A protein surface made of β-strands and loops poses an awkward chemical problem. Its polar groups are already satisfied by water, so a binder must replace the hydrogen bonds it displaces while also fitting the nonpolar groups beside them. Here that surface belonged to the copper chaperone PCu(A)C from Acetobacter, and the binder was an antibody Fv. All structures and binding effects described here were computed, and none was measured in an experiment.

The target sequence was: MKRSHFAVLFCAALSCSTYAVPRAWADNQPPLPVLPEQADAQKDITIFDTSLHLAPEGEPATVYFALSNASETAHLLTGVSSPVCQKLVGHHADQESTGGTRVLFTHLALPGNSTLVFPPGGYHLLCFGLSNNVRANQNVQFTFTFMGGSSKTVSIPVQDAGTDAESDHKPD

The starting Fv was: VH: EVQLVESGGGLVQPGRSLKLSCLASGSTITGYFMKWIRQAPGKGLEWVASISARFGNTYYADTVKGRFTISRDNARNTLYLQMTSLRSEDTALYYCAANDVYHFVRGIDFWGPGTVVTVSS VL: EIVLTQSPTTMAASPGEKVTLNCLASSSVKYFTWYQQKSGASPKLWIYGASKLASGVPNRFSGSGSGTSYSLAISSMEAEDVATYYCLHDDGETPLTFGAGTKLELK

Modelled complex:
């Protein structure tokens, strides 16, 4: 339903048409205020410890990364995309995918002064429809988007299928 | 905390090879973004090479690319720097250094004492 | 590639003087740290996140800045503050970039 704001026609002359009915409400809201701390979120967020792991034909590639927020301001990751992936979907290695898991990286909170590490045995992204020209030892571009409208593009190195990094070990 | 101790430095002639080691103790090196950083006599700090924590991706400064290889042996908790085609400008104190992946915001918070490499005729 | 330019190259200060060291980045940076290196010792993490003191750093030290311009200040110089100070940009991607250092001496 489209919202419209309309003033009643005030006409002193009898030549004004009585068919000047309320028009559909015009959306004349002022622009939403820009939140300065969110407009440049990409300056505060680092994407690091990245890898794209190739998979056997017919299976999606797996994308790993860590996120760090160096500022006091919390941020929100709103999406991840790549020209080499037809679809990027959240996944957990040991759990059935739920709707929440699949969209995890579309609304992920990034607390101030924090680092989020996603081990291979946990949450990660699946890249469906990986471009057939992507090979090991190349880099592919991934774009991370944030609340406030900023984004950051990083180069992610490609590794061969079947090599698992060690996971789940916490620093002592 | 991780503790880092370098070894393998020495005096070598130009064009020769040398392999540096960095033994880590107290924690596993796969929790750290490991680095070699060097300092020529009387000069500043220069990054040489890095290896990423979980996936072992390698990165090199342009001045050493093609000549140096960073690697690690996770079972021995040891980082390596294989140096080849050494030049006099490679003369430096070589530090092993680390960023804790879980506290990445803190930067490079662990450093070894360094090992000296001298490249001279 | 980001270049960090530190100024001054060398500075001398008397005990009790205020000291300010500067680091200018060629473009906006995200992870900005300061390291203190005393003669004959390994570098130590000193200030991280532009303004946060590492463990054991005296409160007379402070860090400030954002974007391309960063500073390290000492409110009252002490003899133990004699060292070379390096700024660093390290975002977990390559290359890492150190400034050339500022040598702080006692007058």
């Amino acid at each position: 339903m489209k919202r419209s704001h309309f003033a009643v026609l005030f006409c002193a002359a009898l030549s004004c048409s009585t068919y000047a009915v309320p028009r559909a409400w015009a959306d004349n809201q002022p622009p939403l205020p820009v939140l300065p701390e969110q407009a440049d979120a990409q300056k505060d967020i680092t994407i690091f410890d990245t890898s794209l792991h190739l998979a056997p034909e017919g299976e999606p590639a797996t994308v790993y990364f860590a996120l760090s927020n160096a500022s006091e301001t919390a941020h929100l990751l709103t999406g991840v995309s790549s020209p080499v992936c037809q679809k990027l979907v959240g996944h957990h290695a040991d759990q059935e995918s739920t709707g929440g898991t699949r969209v995890l990286f579309t609304h992920l909170a990034l607390p101030g002064n924090s680092t989020l590490v996603f081990p291979p045995g946990g949450y990660h992204l699946l890249c469906f429809g990986l471009s057939n020209n992507v090979r090991a030892n190349q880099n592919v571009q991934f774009t991370f988007t944030f609340m406030g409208g900023s984004s950051k593009t990083v180069s992610i190195p490609v590794q061969d299928a079947g090599t698992d990094a060690e996971s789940d070990h916490k620093p002592d | 905390e991780v503790q880092l101790v370098e070894s393998g430095g020495g005096l070598v002639q130009p064009g020769r090879s040398l392999k540096l080691s960095c033994l880590a103790s107290g924690s596993t090196i796969t929790g750290y973004f490991m680095k070699w950083i060097r300092q020529a006599p009387g000069k500043g700090l220069e990054w040489v090479a890095s290896i990423s924590a979980r996936f072992g991706n390698t990165y090199y400064a342009d001045t050493v690319k093609g000549r140096f290889t960073i690697s690690r042996d996770n079972a021995r908790n040891t980082l390596y720097l294989q140096m080849t085609s050494l030049r006099s400008e490679d003369t430096a104190l070589y530090y092993c250094a680390a960023n804790d992946v879980y506290h990445f915001v803190r930067g490079i918070d662990f450093w070894g004492p360094g090992t000296v490499v001298t490249v001279s005729s | 590639e980001i270049v960090l330019t530190q100024s001054p190259t060398t500075m001398a200060a008397s005990p009790g003087e205020k000291v300010t060291l500067n680091c200018l980045a060629s473009s906006s940076v995200k992870y900005f740290t300061w390291y203190q290196q005393k003669s004959g010792a390994s570098p130590k993490l000193w200030i991280y996140g532009a303004s946060k003191l590492a463990s054991g750093v005296p409160n007379r030290f402070s860090g400030s800045g954002s974007g391309t311009s960063y500073s390290l200040a000492i409110s009252s110089m002490e003899a133990e503050d004699v060292a070379t100070y390096y700024c660093l940009h390290d975002d977990g991607e390559t290359p890492l970039t150190f400034g050339a250092g500022t040598k702080l001496e006692l007058k």

Binder residues carry the prefix HC or LC, for heavy or light chain, and unprefixed residues belong to the target. Numbering runs sequentially along each chain and follows no antibody convention. Each trial was compared with the parent sequence, the best design at that point.

In trial 1, HC Y102I was expected to hurt binding and was dropped. It exchanged a phenol ring in CDR-H3 for a branched aliphatic side chain. Neither the starting Fv nor the variant could be placed reliably on the target, so no contact explained the result.

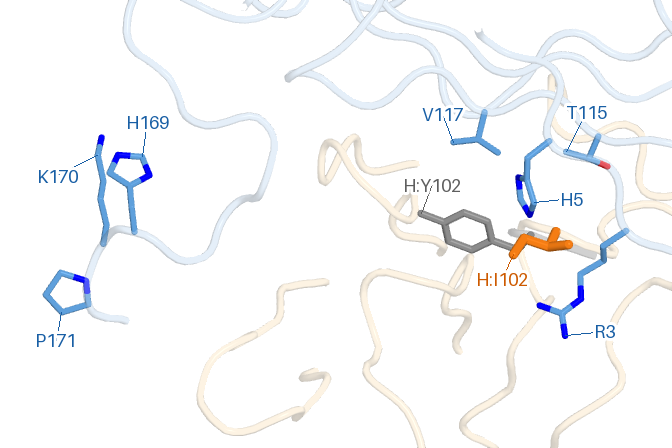
HC Y102I is shown with target residues including T115, V117 and H169, with the old side chain in gray, the new one in orange and the target in blue. These views use one predicted model apiece and draw its polar contacts as dashes; the text goes by what most predictions agree on, which may be fewer bonds.

Trial 2, HC F55V, was predicted to diminish binding. This CDR-H2 substitution also removed a ring, but the binding geometry remained too uncertain to interpret. The starting Fv stayed the parent sequence.

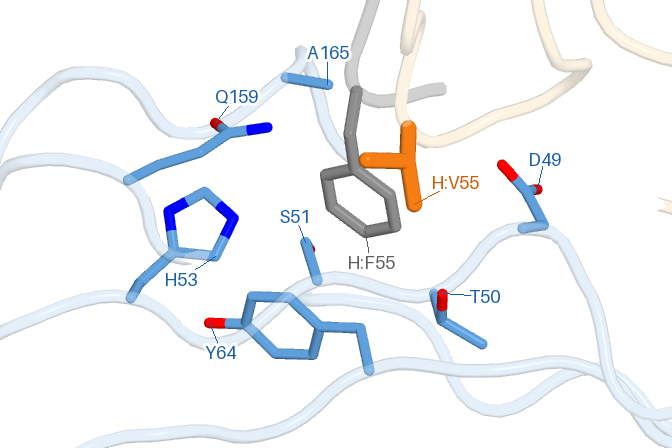
HC F55V is shown with target residues including D49, H53 and Y64.

In trial 3, HC F104Y was expected to help and was carried forward. A defined arrangement emerged, with the CDR-H3 tyrosine lying against F48. Phenylalanine could in principle pack similarly, so this contact left the benefit of the hydroxyl unexplained.

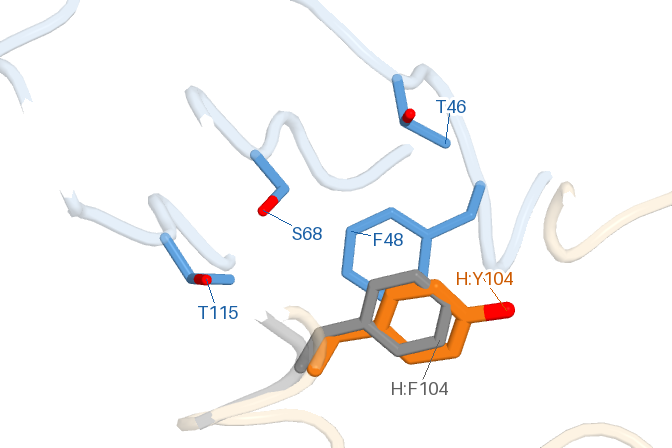
HC F104Y is shown with target T46, F48, S68 and T115.

Trial 4, HC A53F, was predicted to boost binding greatly and joined the parent sequence. The CDR-H2 alanine had offered only a backbone hydrogen bond to D49, whereas phenylalanine packed against F48, D49 and V117, probably covering nonpolar surface beyond a methyl group's reach. The Fv also shifted. HC F33 met F48 and HC S52 hydrogen-bonded to D49, while HC N57 left P157 and Q159 and LC K30 left K43.

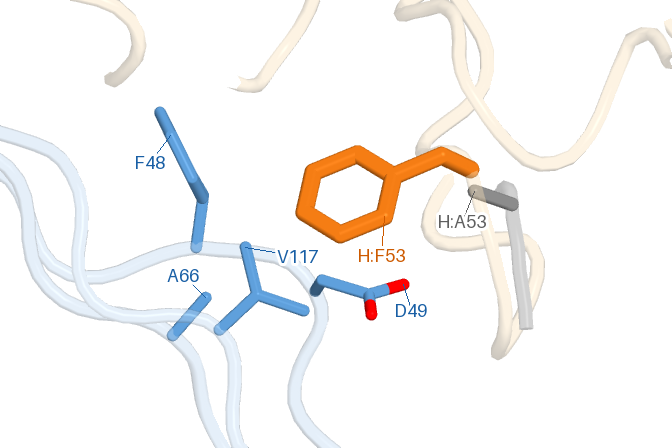
HC A53F is shown with target F48, D49, A66 and V117.

In trial 5, LC D91L was expected to hurt badly and was discarded. The CDR-L3 aspartate had hydrogen-bonded to T46 through its backbone, and with leucine no dependable complex emerged. Since leucine has the same backbone groups, the aspartate side chain may have supported the loop shape that presented them.

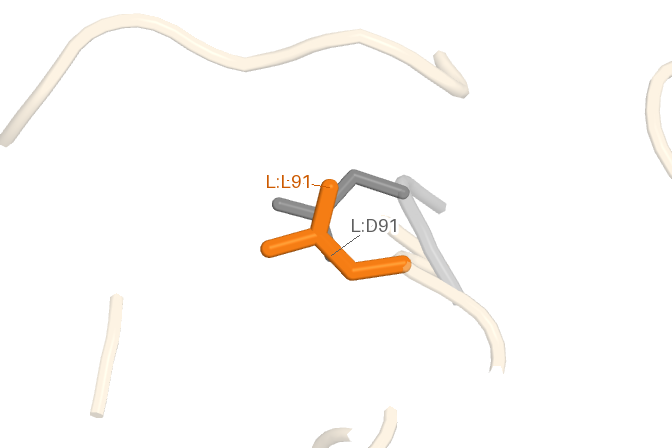
LC D91L is shown, with no target residue near enough to be drawn.

Trial 6, HC R54K + HC V101I, was predicted to diminish binding sharply, and neither substitution was kept. HC R54 had made a salt bridge and a backbone hydrogen bond to D49, rested against D49 and V117, and bonded to the backbone of F118. The backbone of HC V101, in CDR-H3, had bonded to T115. Although both substitutions were conservative, the variant had no reliable placement, and their effects could not be separated.

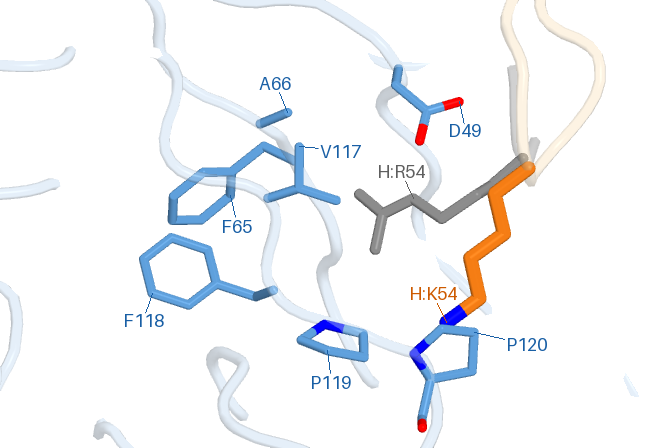
HC R54K, with the variant laid onto the earlier design's pose, is shown with target residues including D49, V117 and F118.

In trial 7, HC V101L alone was expected to hurt severely and was rejected. The complex again became ill-defined, leaving no evidence of the backbone bond to T115. Leucine is longer than valine and branches farther from the backbone, which suggested that this position had little spare room.

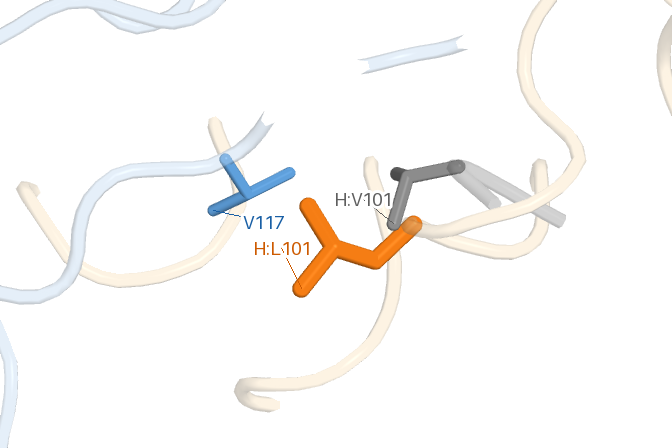
HC V101L is shown with target V117.

Trial 8, HC N57L, was predicted to diminish binding greatly and was set aside. The CDR-H2 asparagine had lain against D49 and hydrogen-bonded to the backbone of D49 and T50, whereas the leucine variant could not be positioned with confidence. Leucine is similar in size but lacks the amide, so those polar contacts probably mattered.

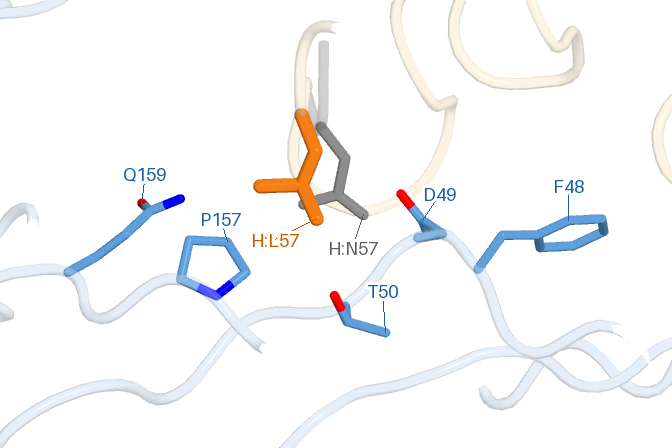
HC N57L, with the variant laid onto the earlier design's pose, is shown with target residues including F48, D49 and T50.

In trial 9, HC F55V, now made in the improved parent sequence, was again expected to hurt. Valine preserved the backbone bond to D49 and touched D49, T50 and S51, but lost the ring's contacts with H53 and Y64. A new hydrogen bond from LC Y31 to T46 apparently did not repay the lost aromatic packing, and phenylalanine stayed.

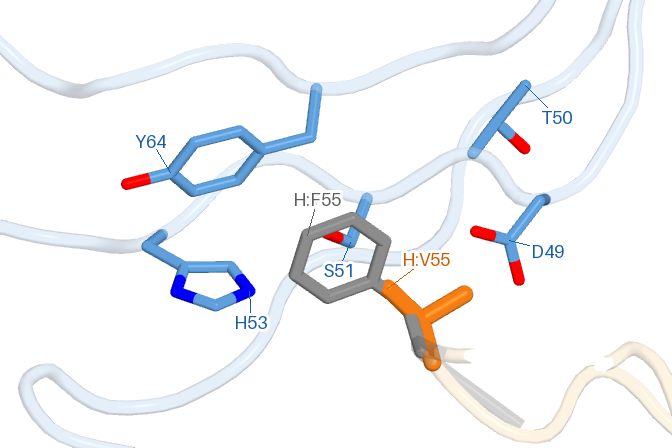
HC F55V is shown with target D49, T50, S51, H53 and Y64.

Trial 10, HC G31S + HC V101A, was predicted to boost binding, and both substitutions were retained. HC position 31, in CDR-H1, made no persistent target contact before or after. Alanine only grazed T115 and V117 and gave up valine's backbone bond to T115, but the backbone of HC Y104 now bonded to T115, and LC Y31 bonded to T46. A smaller side chain may have let CDR-H3 settle, consistent with the poor showing of the leucine and isoleucine variants, although a contribution from the serine could not be excluded.

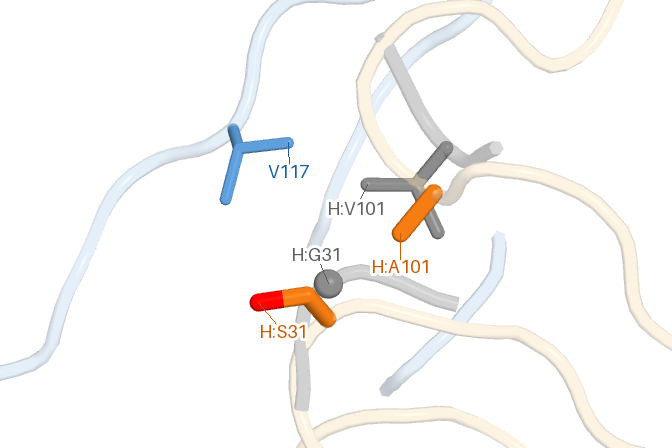
HC G31S + HC V101A is shown with target V117.

In trial 11, HC R54F was expected to help and entered the parent sequence. Arginine's salt bridge to D49 disappeared, as did its hydrogen bonds to the backbone of F65 and F118. Phenylalanine kept the backbone bond to D49 and lay against V117, P119 and P120. Nearby, HC F53 reached A66, and HC F55 traded contact with T50 for P120. Aromatic rings pack well on proline, and burying a charge is costly, so the nonpolar fit plausibly outweighed the lost polar contacts.

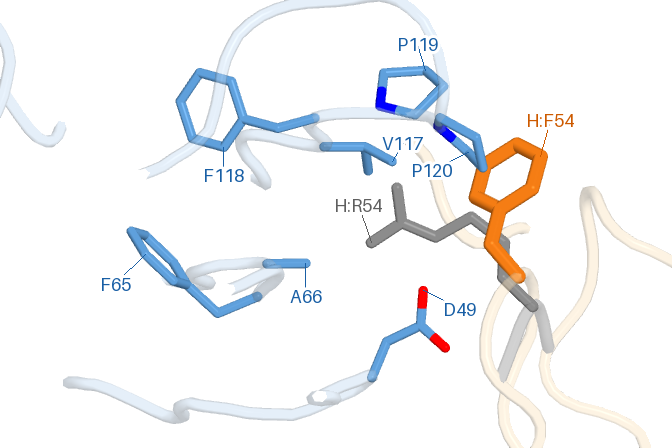
HC R54F is shown with target residues including D49, V117, P119 and P120.

Trial 12, LC Y31F + LC D91N, was predicted to diminish binding and was not adopted. In CDR-L1, phenylalanine maintained the packing against T46 and A70 but lacked the tyrosine's hydrogen bonds to T46 and S68. Asparagine merely brushed T46, where the aspartate had made a backbone bond. Either loss, or both, could have been responsible.

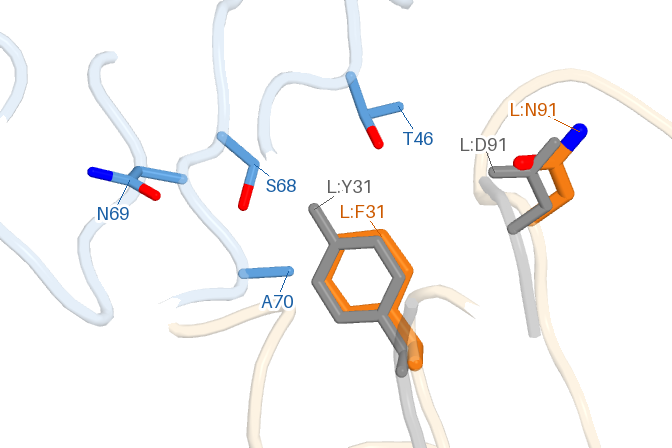
LC Y31F + LC D91N is shown with target T46, S68, N69 and A70.

In trial 13, HC F33M was expected to hurt, leaving the parent sequence unchanged. The CDR-H1 phenylalanine had rested against F48, while methionine found no lasting contact. A flexible nonpolar chain seemed a poor replacement for a rigid ring beside this aromatic residue.

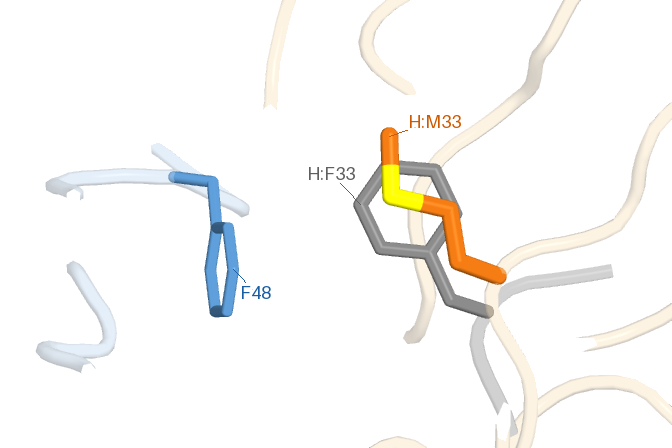
HC F33M is shown with target F48.

Trial 14, HC S52N, was predicted to diminish binding steeply and was dropped. Asparagine still touched D49 but lost the serine's hydrogen bond to it. HC N57 also lost its bond to the D49 backbone, LC E93 its bond to the I47 backbone, and LC K30 its contact with D44. The longer side chain may have wedged CDR-H2 outward and disturbed the wider fit.

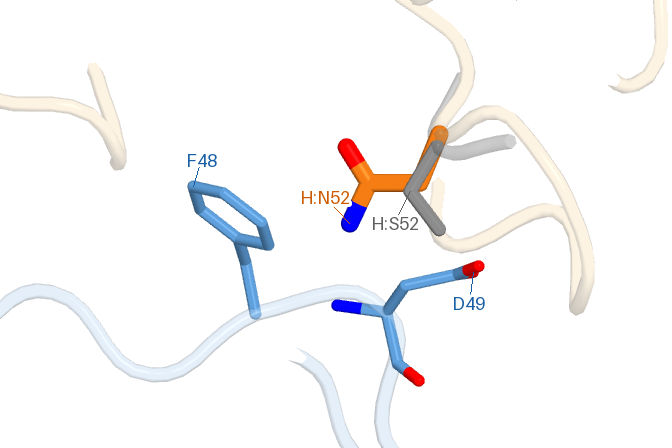
HC S52N is shown with target F48 and D49.

In trial 15, HC F54W was expected to leave binding about the same, so phenylalanine was retained. Tryptophan conserved the backbone bond to D49 and the packing against P119 and P120, but lost V117, while HC D73 gained contact with H169. The proline surface appeared to accept either ring, with no clear reward for the larger one.

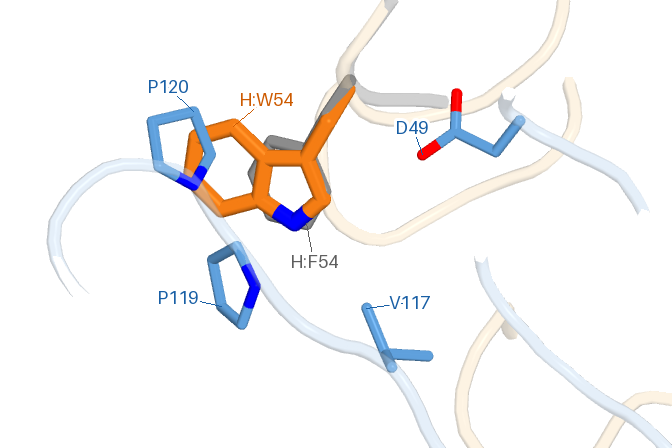
HC F54W is shown with target D49, V117, P119 and P120.

The best design was therefore that of trial 11, which combined HC G31S + HC A53F + HC R54F + HC V101A + HC F104Y with an unchanged light chain. It was predicted to bind far better than the starting Fv, through a confidently modelled interface.

Its sequence was: VH: EVQLVESGGGLVQPGRSLKLSCLASGSTITSYFMKWIRQAPGKGLEWVASISFFFGNTYYADTVKGRFTISRDNARNTLYLQMTSLRSEDTALYYCAANDAYHYVRGIDFWGPGTVVTVSS VL: EIVLTQSPTTMAASPGEKVTLNCLASSSVKYFTWYQQKSGASPKLWIYGASKLASGVPNRFSGSGSGTSYSLAISSMEAEDVATYYCLHDDGETPLTFGAGTKLELK

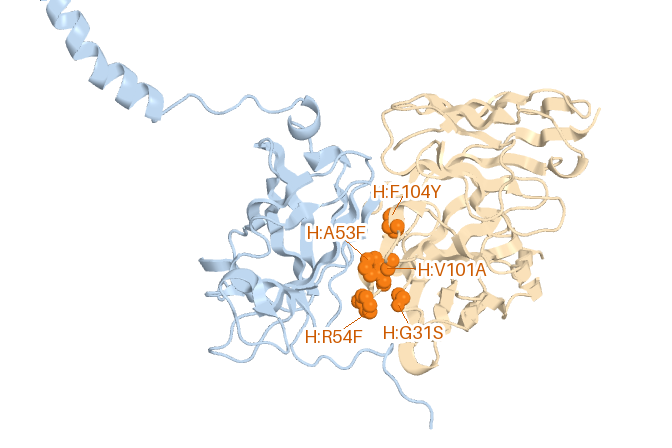
The final complex is shown with the target in pale blue, the binder in pale orange and the side chains that differ from the start as orange spheres.

Taken together, the predictions favored a close hydrogen-bond network around D49, surrounded by aromatic packing. CDR-H2 supplied the network through the small HC S52, the polar HC N57 and the backbone of HC positions 53 to 55. HC F33, HC F53 and HC Y104 gathered around F48, and HC F55 reached H53 and Y64. At HC position 54, phenylalanine or tryptophan against P119 and P120 was preferred to arginine, despite its salt bridge. Alanine at HC position 101 was favored, though tested only together with HC G31S. On the light chain, the predictions favored keeping LC Y31 and LC D91, with their hydrogen bonds to T46. They argued against extra bulk at HC positions 52 and 101, leucine in place of HC N57 or LC D91, and removal of the rings at HC positions 33 and 55.